# Designing an Antibody Fv Against a Methanosarcina PKD Domain

Our target is a PKD domain-containing protein from Methanosarcina, and the binder is an antibody Fv, a VH paired with a VL. The structures here are model output, and so are the binding effects: all were calculated, none measured at the bench. Residues are numbered straight along each chain, not by an antibody scheme.

Target sequence: APLTVTFKDNSSGSPTAWNWSFGDGAYSNEKYPKHTYTAPGSYTISLTASNAAGSNTLIKNNYIVVTNA

Starting design: VH: QVQLVQSGGEVKKPGASVKVSCKASGYTDDDLEFSWVRQAPGQGLEWMGWIDDMVDEAKYAQKVQGRVSMTIDTHTSTANMELRSLRSDDTAVYYCAKAVYTPRGGLTLEADYVWGQGTTVTVSS VL: DVVMTQSPLSLPVTLGQPASISCRSSQSLLDSNGNNLLSWFQQRPGQSPRRLIYKASNRASGVPDRFSGSGSGTDFTLKISRVEAEDVGVYYCMQYLQVLLTFGGGTKVEIK

A model of the two together, with the target as the first chain:
């Protein structure tokens, strides 16, 4: 800690909307969010990508692990 | 049922390059997270690096930093690993491994790992 | 780097008897949520590795309940309650607290 991660969405289906949950209570609607974790912990990441036809959600449990420096 | 099929074995001379491919097929084609691990003859497992379509930068083992490139082709769900400036001590079986995130009992998503069949790379003069 | 040390290097076991394999890490594998980020793998002769245990004590999908993991911090154990012929192979521990994954040197389990 702290740890900054740059995320990206390469989902198929040409999404027009994004909803990221970073697991620490923070969220983003950016396609390429840059997020900084300020506390040690294991964080579950989710991404919901959407278009006019529907949405798809990918969840990665305990994906980002932040340790003490 | 995710399956990983790797490219065929290769024989290379020192100083050459090798590219090993790893095609994922199955239920979770939008989840493209891979690690590469190698095993020299009679030796244990050695991590080479990690790449995830969801994260901007790959991570590489220090021993191969500068000689390795890892990419993902999302159209074919294929991970590629290129190792350059080959040495005899790069002789190994190269494995791709894919983290697969699946629900367990409806409580949490957990990663399981699927391994490719291995690709033998032999570096000899 | 996190150094992983396994013992024993070779473990001859009588069929039907228990087996126990030790793995030690050079630093704690606990994350801030209290999880031990340690996995155990089995590699049967001529085959790819298969994950048996994750988070030190949780069996992966499809792994028989005769396999169990325990330990915390820096000391971890894999146990096979009754060794079967199919359990022959090399067992590795792996830490994933850091992205630079490191493995123990392996323990070869043989039926004597």
């Amino acid at each position: 800690a702290p740890l900054t991660v740059t995320f990206k969405d390469n989902s198929s289906g040409s999404p027009t909307a994004w909803n990221w949950s970073f697991g620490d209570g923070a969220y983003s609607n950016e396609k390429y969010p840059k997020h900084t974790y300020t506390a040690p912990g294991s964080y579950t990441i989710s991404l919901t990508a959407s278009n006019a036809a529907g949405s798809n959600t990918l969840i990665k449990n305990n994906y980002i692990v932040v340790t003490n420096a | 049922q995710v399956q990983l099929v790797q490219s065929g074995g290769e024989v290379k001379k020192p100083g050459a390059s090798v590219k090993v491919s790893c095609k994922a097929s199955g239920y979770t084609d939008d989840d493209l997270e891979f690690s590469w691990v190698r095993q020299a003859p009679g030796q244990g497992l050695e991590w080479m690096g990690w790449i995830d379509d969801m994260v901007d930068e790959a991570k590489y083992a220090q021993k191969v930093q500068g000689r390795v490139s890892m990419t993902i082709d999302t159209h074919t769900s294929t991970a590629n690993m290129e190792l350059r400036s080959l040495r005899s001590d790069d002789t190994a079986v190269y494995y791709c491994a894919k983290a697969v995130y699946t629900p367990r009992g409806g409580l949490t998503l957990e990663a399981d790992y699927v391994w490719g069949q291995g690709t033998t790379v032999t570096v000899s003069s | 780097d996190v150094v992983m040390t396994q013992s024993p290097l070779s473990l001859p076991v009588t069929l039907g008897q228990p087996a126990s394999i030790s793995c030690r890490s050079s630093q704690s594998l606990l994350d801030s949520n209290g999880n031990n980020l340690l996995s155990w793998f089995q590699q049967r002769p001529g085959q790819s590795p298969r994950r048996l245990i994750y988070k030190a004590s949780n069996r992966a999908s499809g792994v028989p309940d005769r396999f169990s993991g325990s330990g915390s911090g820096t000391d971890f154990t894999l146990k096979i309650s009754r060794v079967e012929a199919e359990d022959v192979g090399v067992y590795y521990c792996m830490q994933y607290l850091q992205v630079l994954l490191t493995f123990g040197g392996g323990t070869k389990v043989e039926i004597k």

## The starting design and how it sits

In the starting pose, VH makes all the steady contacts. Its first two CDR loops are rich in acid, and the target offers a lysine, K60, in the middle of the site. VH D31, E33 and D52 all form salt bridges with it. D52 also hydrogen-bonds to target Y63, which lies against VH W50 as well.

Around that charged center, VH M54 rests on target W20, L58 and K60, while V55 meets V5, F7 and Y63. At the edge, VH D30 and D53 hydrogen-bond to target S12 and N10, and D56 pairs backbone to backbone with T6. From CDR-H3, Y101 touches K60 and L109 covers I59.

This design is our first parent sequence. Which of these contacts matter, and which can change?

## VH L107I, T108R and L109Q, with VL L100Q

The first mutant carries four replacements, three in CDR-H3 and one in CDR-L3. It comes out ahead of the parent sequence in the prediction, and becomes the new parent.

Before, L107 has no steady target contact and T108 only grazes N61. Afterwards, I107 sits against target I59, and R108 hydrogen-bonds to N56, lies along N56 and L58, and pairs through its backbone with T57 and I59. Q109 keeps the old leucine's contact with I59, and VL Q100 stays clear of the target, as L100 did. A long polar arginine plausibly suits the asparagine-bearing edge, but the four changes arrive together, so the gain belongs to the set.

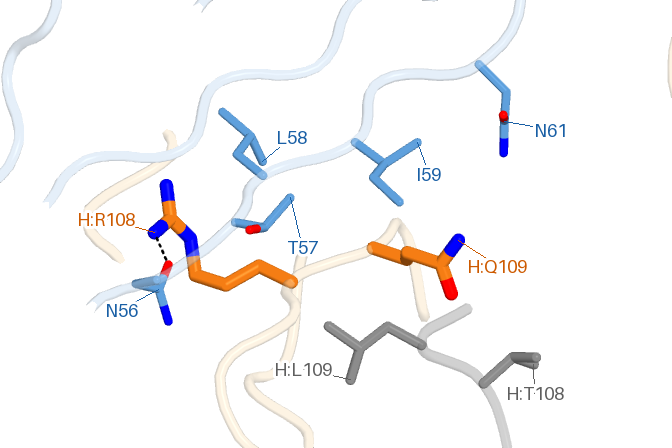
Close-up of VH T108R and L109Q, with the old side chains in gray, the new ones in orange and target residues N56, T57, L58, I59 and N61 in blue. Each close-up shows one of several predicted models, with close polar atoms joined by dashes; only those that persist from model to model count as bonds in the text.

## VH E33D

Next, a single replacement in CDR-H1 swaps one acid for another. Predicted affinity falls, and the parent sequence stays.

E33 forms a salt bridge with target K60, and D33 still does. Aspartate is shorter by one carbon, so it may hold the lysine less well. The model also loses a hydrogen bond elsewhere, between VH D53 and target N10.

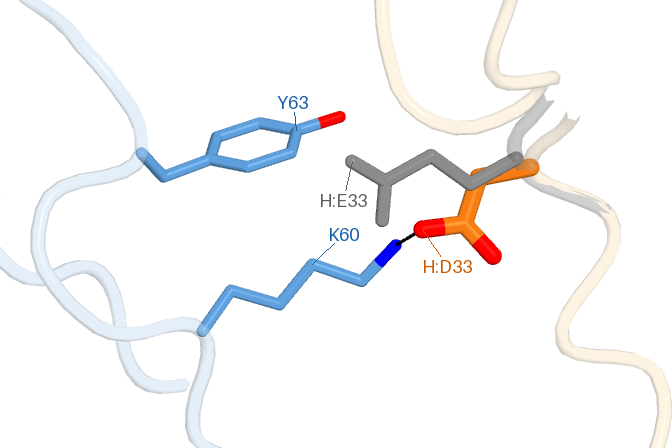
Close-up of VH E33D beside target residues K60 and Y63.

## VH M54F

This CDR-H2 mutant trades a flexible greasy side chain for a flat aromatic one. Its predicted binding is about level with that of the parent sequence, which is kept.

M54 touches target W20, K60 and Y63, and its backbone pairs with K8. F54 keeps all of that and adds F7, I45, L47 and L58. Meanwhile, VH Q109 loses its contact with I59 and VL Q98 loses V65. Perhaps the gains and losses cancel; either way, more contacts do not bring a better prediction here.

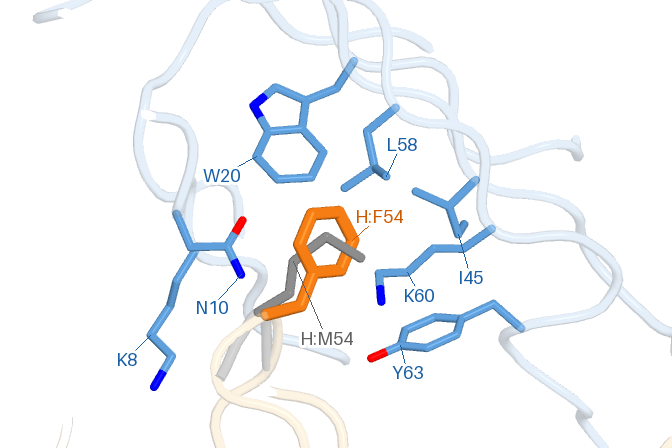
Close-up of VH M54F with target residues K8, N10, W20, I45, L58, K60 and Y63.

## VH E33R, D56Y, Y101K and R108Y

Four VH replacements come at once, spread over all three CDRs. The mutant is much less likely to bind, by the model, and the parent sequence remains.

In the parent, E33 bridges to target K60, D56 bridges to K8 and pairs with T6, Y101 covers L58 and K60, and R108 grips the stretch from N56 to I59. For the mutant, the model offers no pose reliable enough to read new contacts from. Two acids that face lysines are gone, and two new positive charges arrive, so charge repulsion is a fair suspect. The blame cannot be divided among the four.

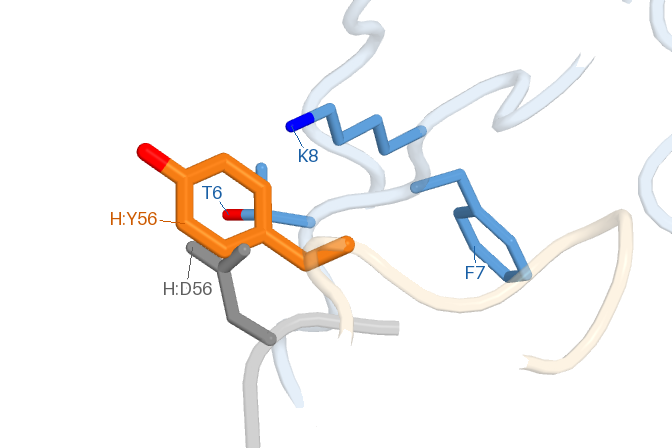
Close-up of VH D56Y near target residues T6, F7 and K8.

## VH D52N

Now a single, subtle replacement in CDR-H2: the size hardly changes, but the negative charge goes. It is predicted to weaken binding severely, so the parent sequence holds.

D52 has two partners on the target, a salt bridge to K60 and a hydrogen bond to Y63. With N52, no trustworthy pose emerges. Asparagine can still hydrogen-bond, but it cannot form a salt bridge, which suggests that the charge itself matters here.

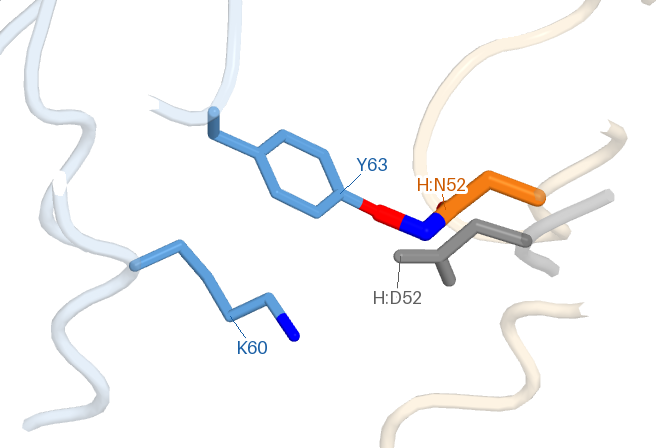
Close-up of VH D52N beside target residues K60 and Y63.

## VH D53H, D56H and Q109S, with VL L97Q

This mutant replaces two CDR-H2 acids with histidine, shortens a CDR-H3 side chain and makes a CDR-L3 leucine polar. It lands far behind the parent sequence in the prediction, and is not carried forward.

The parent's D53 hydrogen-bonds to target N10, D56 bridges to K8, Q109 rests on I59, and VL L97 rests on N62. The mutant's pose is too uncertain to say what replaces them. Losing two acids near a lysine may hurt, but this group does not show which change matters most.

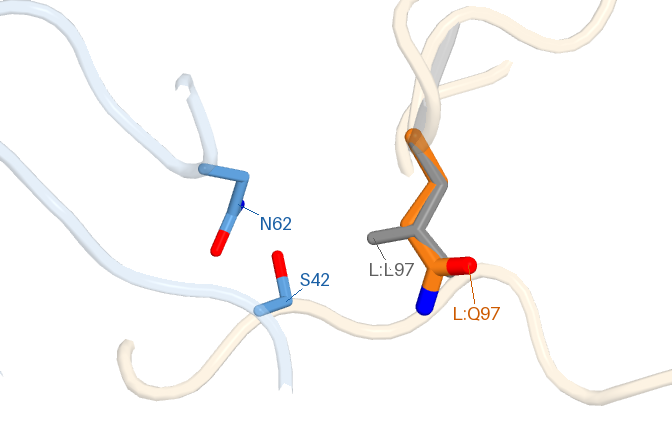
Close-up of VL L97Q, laid onto the earlier pose, with target residues S42 and N62.

## VH D52Y

Back to position 52, this time with a large aromatic residue. Predicted affinity drops steeply, and the parent sequence is unchanged.

The same D52 contacts with target K60 and Y63 are at stake, and again no dependable pose appears. Tyrosine is much bigger than asparagine, yet both fare badly. What they share is the missing negative charge, which fits a need for acid opposite K60.

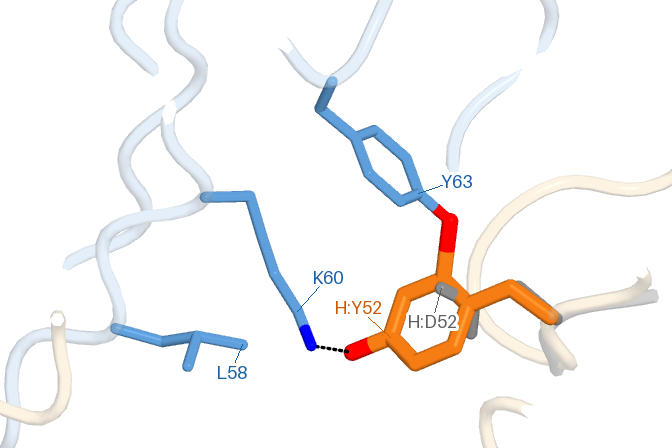
Close-up of VH D52Y with target residues L58, K60 and Y63.

## VH E110A

Here a CDR-H3 glutamate becomes a small, neutral alanine. The replacement is predicted to boost binding, and the mutant becomes the new parent sequence.

E110 has no steady contact with the target, and A110 only brushes I59. Elsewhere, VL V99 gains Y63, while VH R108 loses its packing on N56 and VL L37 loses N62. That mixed ledger does not explain the gain. Removing an acid that has no partner may help, but this is a guess.

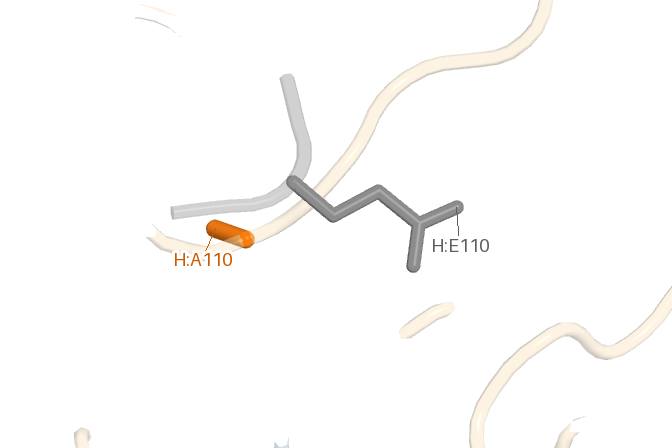
Close-up of VH E110A, where no target residue is close enough to be drawn.

## VH D52N, on the new parent sequence

The asparagine replacement returns, now with A110 in the background. It is again predicted to diminish binding by a wide margin, and the parent sequence stays.

D52 still joins K60 and Y63 on the target, and N52 still leaves the model without a clear pose. The change at 110 does not rescue it, in keeping with a need for charge at position 52.

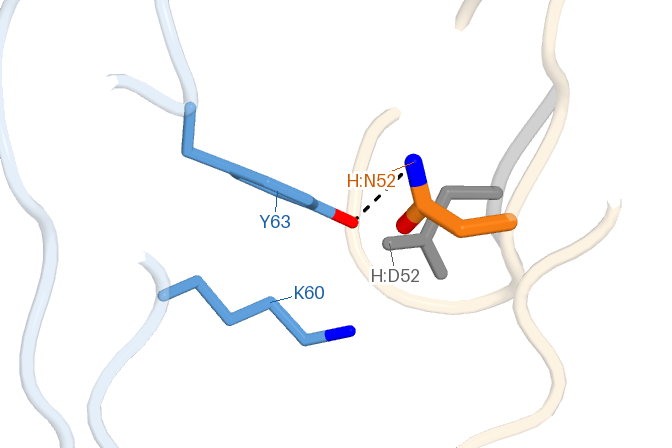
Close-up of VH D52N in the updated design, beside target residues K60 and Y63.

## VH D30S

In CDR-H1, an acid gives way to a small neutral alcohol. The prediction barely moves, and the parent sequence is retained.

D30's side chain hydrogen-bonds to target S12, including its backbone. S30 instead reaches the backbones of N10 and S11, and VH Q109 gains a hydrogen bond to N61. One set of polar contacts seems to stand in for another, with no lysine partner lost at this position.

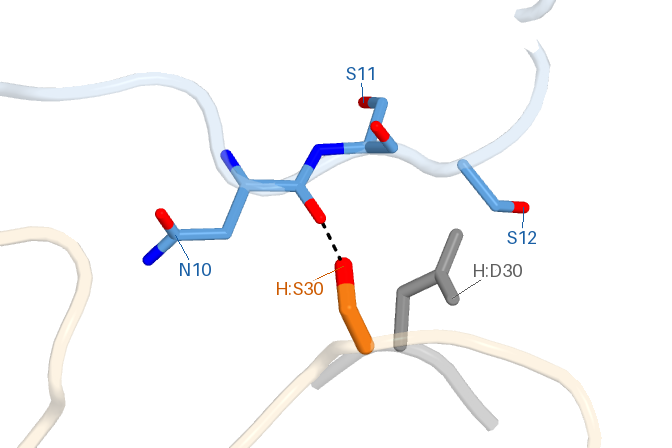
Close-up of VH D30S with target residues N10, S11 and S12.

## VH D56W

Position 56 now changes alone, from a small acid to the bulkiest aromatic. The mutant falls far behind the parent sequence, by the model, and is dropped.

Yet W56 keeps the backbone pairing with target T6 and even adds contact with K8. The one listed loss is distant, VL L97 against N62. So the contacts do not account for so large a fall; tryptophan's bulk, or the lost negative charge near K8, may contribute.

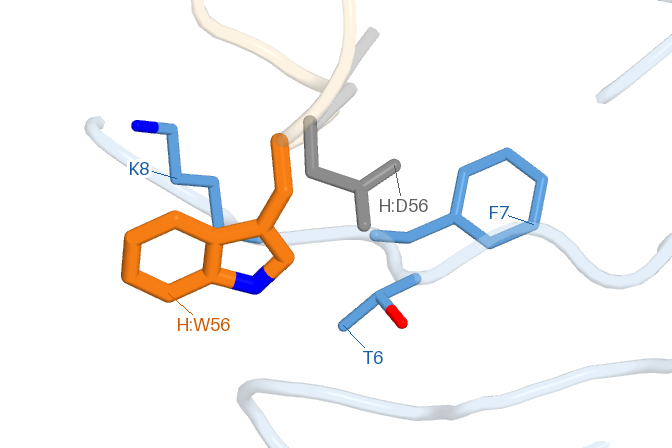
Close-up of VH D56W near target residues T6, F7 and K8.

## VH A99R

At the base of CDR-H3, a small alanine becomes a long, positive arginine. The mutant is more likely to bind, by the model, and it becomes the parent sequence.

Neither A99 nor R99 has a steady target contact. Elsewhere, VH D31 regains its salt bridge with K60 and R108 its packing on N56, while VL L97 loses N62. The benefit may be indirect, through the way the loops settle, though the contacts cannot prove that.

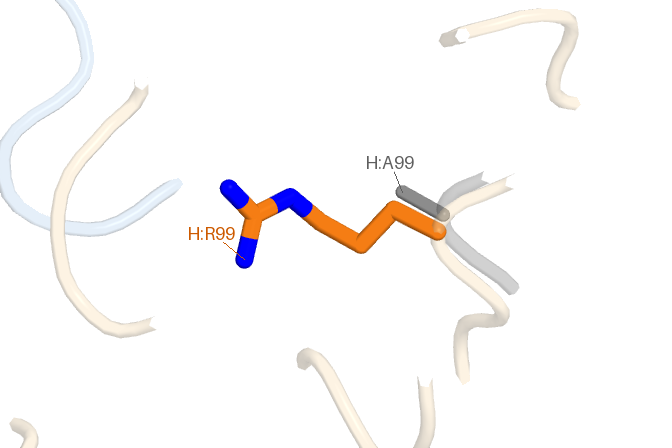
Close-up of VH A99R, where no target residue is close enough to be drawn.

## VH W50F, Y101F and A110P, with VL L97I

These four replacements look gentle: two trimmed aromatics, a proline and a reshaped aliphatic. Even so, predicted affinity falls far below that of the parent sequence, which is kept.

F50 still meets target Y63, and F101 still covers L58 and K60. P110 grazes I59 and N61, and VL I97 lies near N61 and N62 just as L97 did. The clearest loss is a hydrogen bond from VL S32 to N61. That seems too little to explain the size of the drop. Proline can stiffen a loop, but nothing here isolates it.

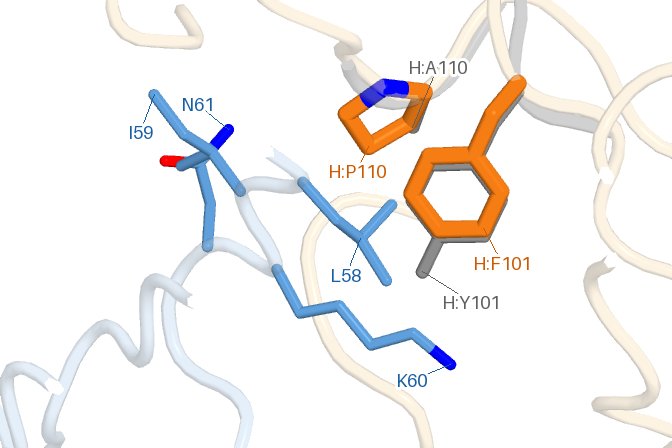
Close-up of VH Y101F and A110P with target residues L58, I59, K60 and N61.

## VH D30G, D56T, I107L and A110P

Another group of four, all in VH, again includes proline at 110. It too is predicted to weaken binding greatly, and the parent sequence stands.

G30 gives up D30's hydrogen bonds to target S12 and merely grazes N10. T56 still touches T6 but loses the salt bridge with K8. L107 keeps I59 and adds T57. Away from the edits, D31 loses its bridge to K60. Fewer charged and polar contacts fit the poor prediction, but the shares cannot be separated.

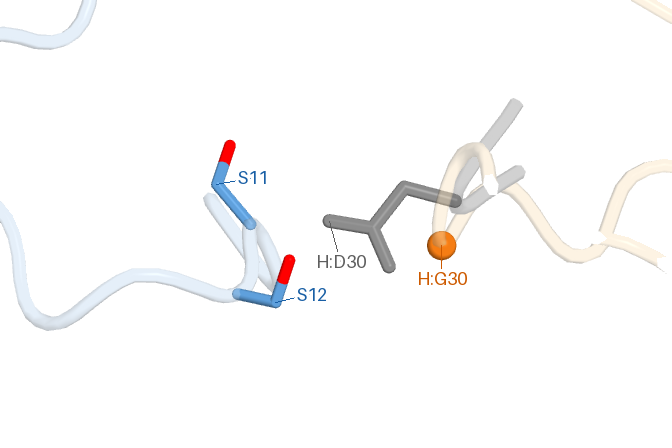
Close-up of VH D30G with target residues S11 and S12.

## VH K59F

A lysine at the edge of CDR-H2 becomes a greasy aromatic. The mutant is far less likely to bind, by the model, so the parent sequence is not replaced.

K59 only skims target V65, and F59 has no steady contact at all. The losses lie elsewhere: D31's salt bridge with K60, and VL S32's hydrogen bond to N61. Swapping a charged residue for a hydrophobic one may disturb the loops, but the direct contacts at 59 do not show how.

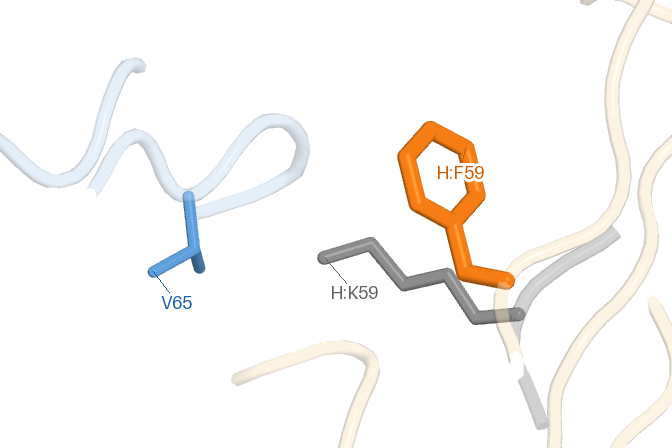
Close-up of VH K59F near target residue V65.

## The final design

The best design overall is the A99R mutant. It carries VH A99R, L107I, T108R, L109Q and E110A, with VL L100Q, and its predicted binding is far better than the starting design's. The model is moderately confident in its interface.

Final design: VH: QVQLVQSGGEVKKPGASVKVSCKASGYTDDDLEFSWVRQAPGQGLEWMGWIDDMVDEAKYAQKVQGRVSMTIDTHTSTANMELRSLRSDDTAVYYCAKRVYTPRGGIRQAADYVWGQGTTVTVSS VL: DVVMTQSPLSLPVTLGQPASISCRSSQSLLDSNGNNLLSWFQQRPGQSPRRLIYKASNRASGVPDRFSGSGSGTDFTLKISRVEAEDVGVYYCMQYLQVQLTFGGGTKVEIK

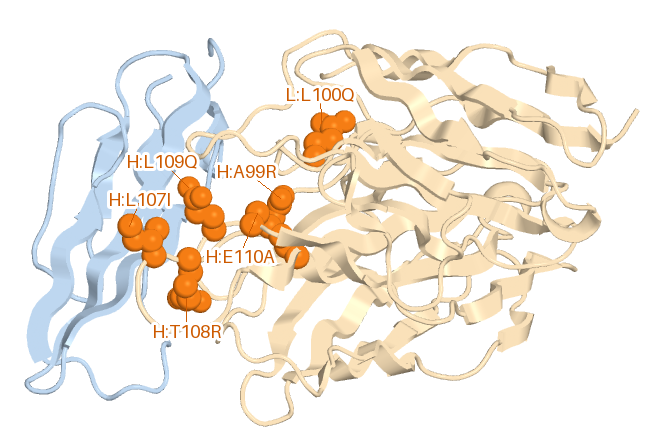
The whole final complex, target in pale blue and binder in pale orange, with the side chains that differ from the start as orange spheres.

## What this target wants from a binder

The predictions favor acid facing the target's lysines. VH D52, opposite K60 and Y63, is the clearest case: neither asparagine nor tyrosine replaces it. At VH 33, glutamate is preferred to the shorter aspartate. D31 also bridges to K60, though it is never varied. At VH 56, aspartate is the safe choice near T6 and K8; tryptophan fails alone, while tyrosine, histidine and threonine fail only in groups.

Elsewhere there is more freedom. VH 30 accepts aspartate or serine, both able to hydrogen-bond around N10 to S12. VH 54 wants a hydrophobic side chain, and methionine and phenylalanine do equally well. Along N56 to I59, the set I107, R108 and Q109 is favored, though its members are not tested singly.

Some positions matter with little direct contact. The predictions favor arginine at VH 99, alanine over glutamate at 110, and lysine over phenylalanine at 59. Proline at 110 appears only in groups that do poorly, so it is a risk rather than a proven fault.

Above all, avoid neutralizing the acid that meets K60, and do not judge a replacement by its number of contacts alone.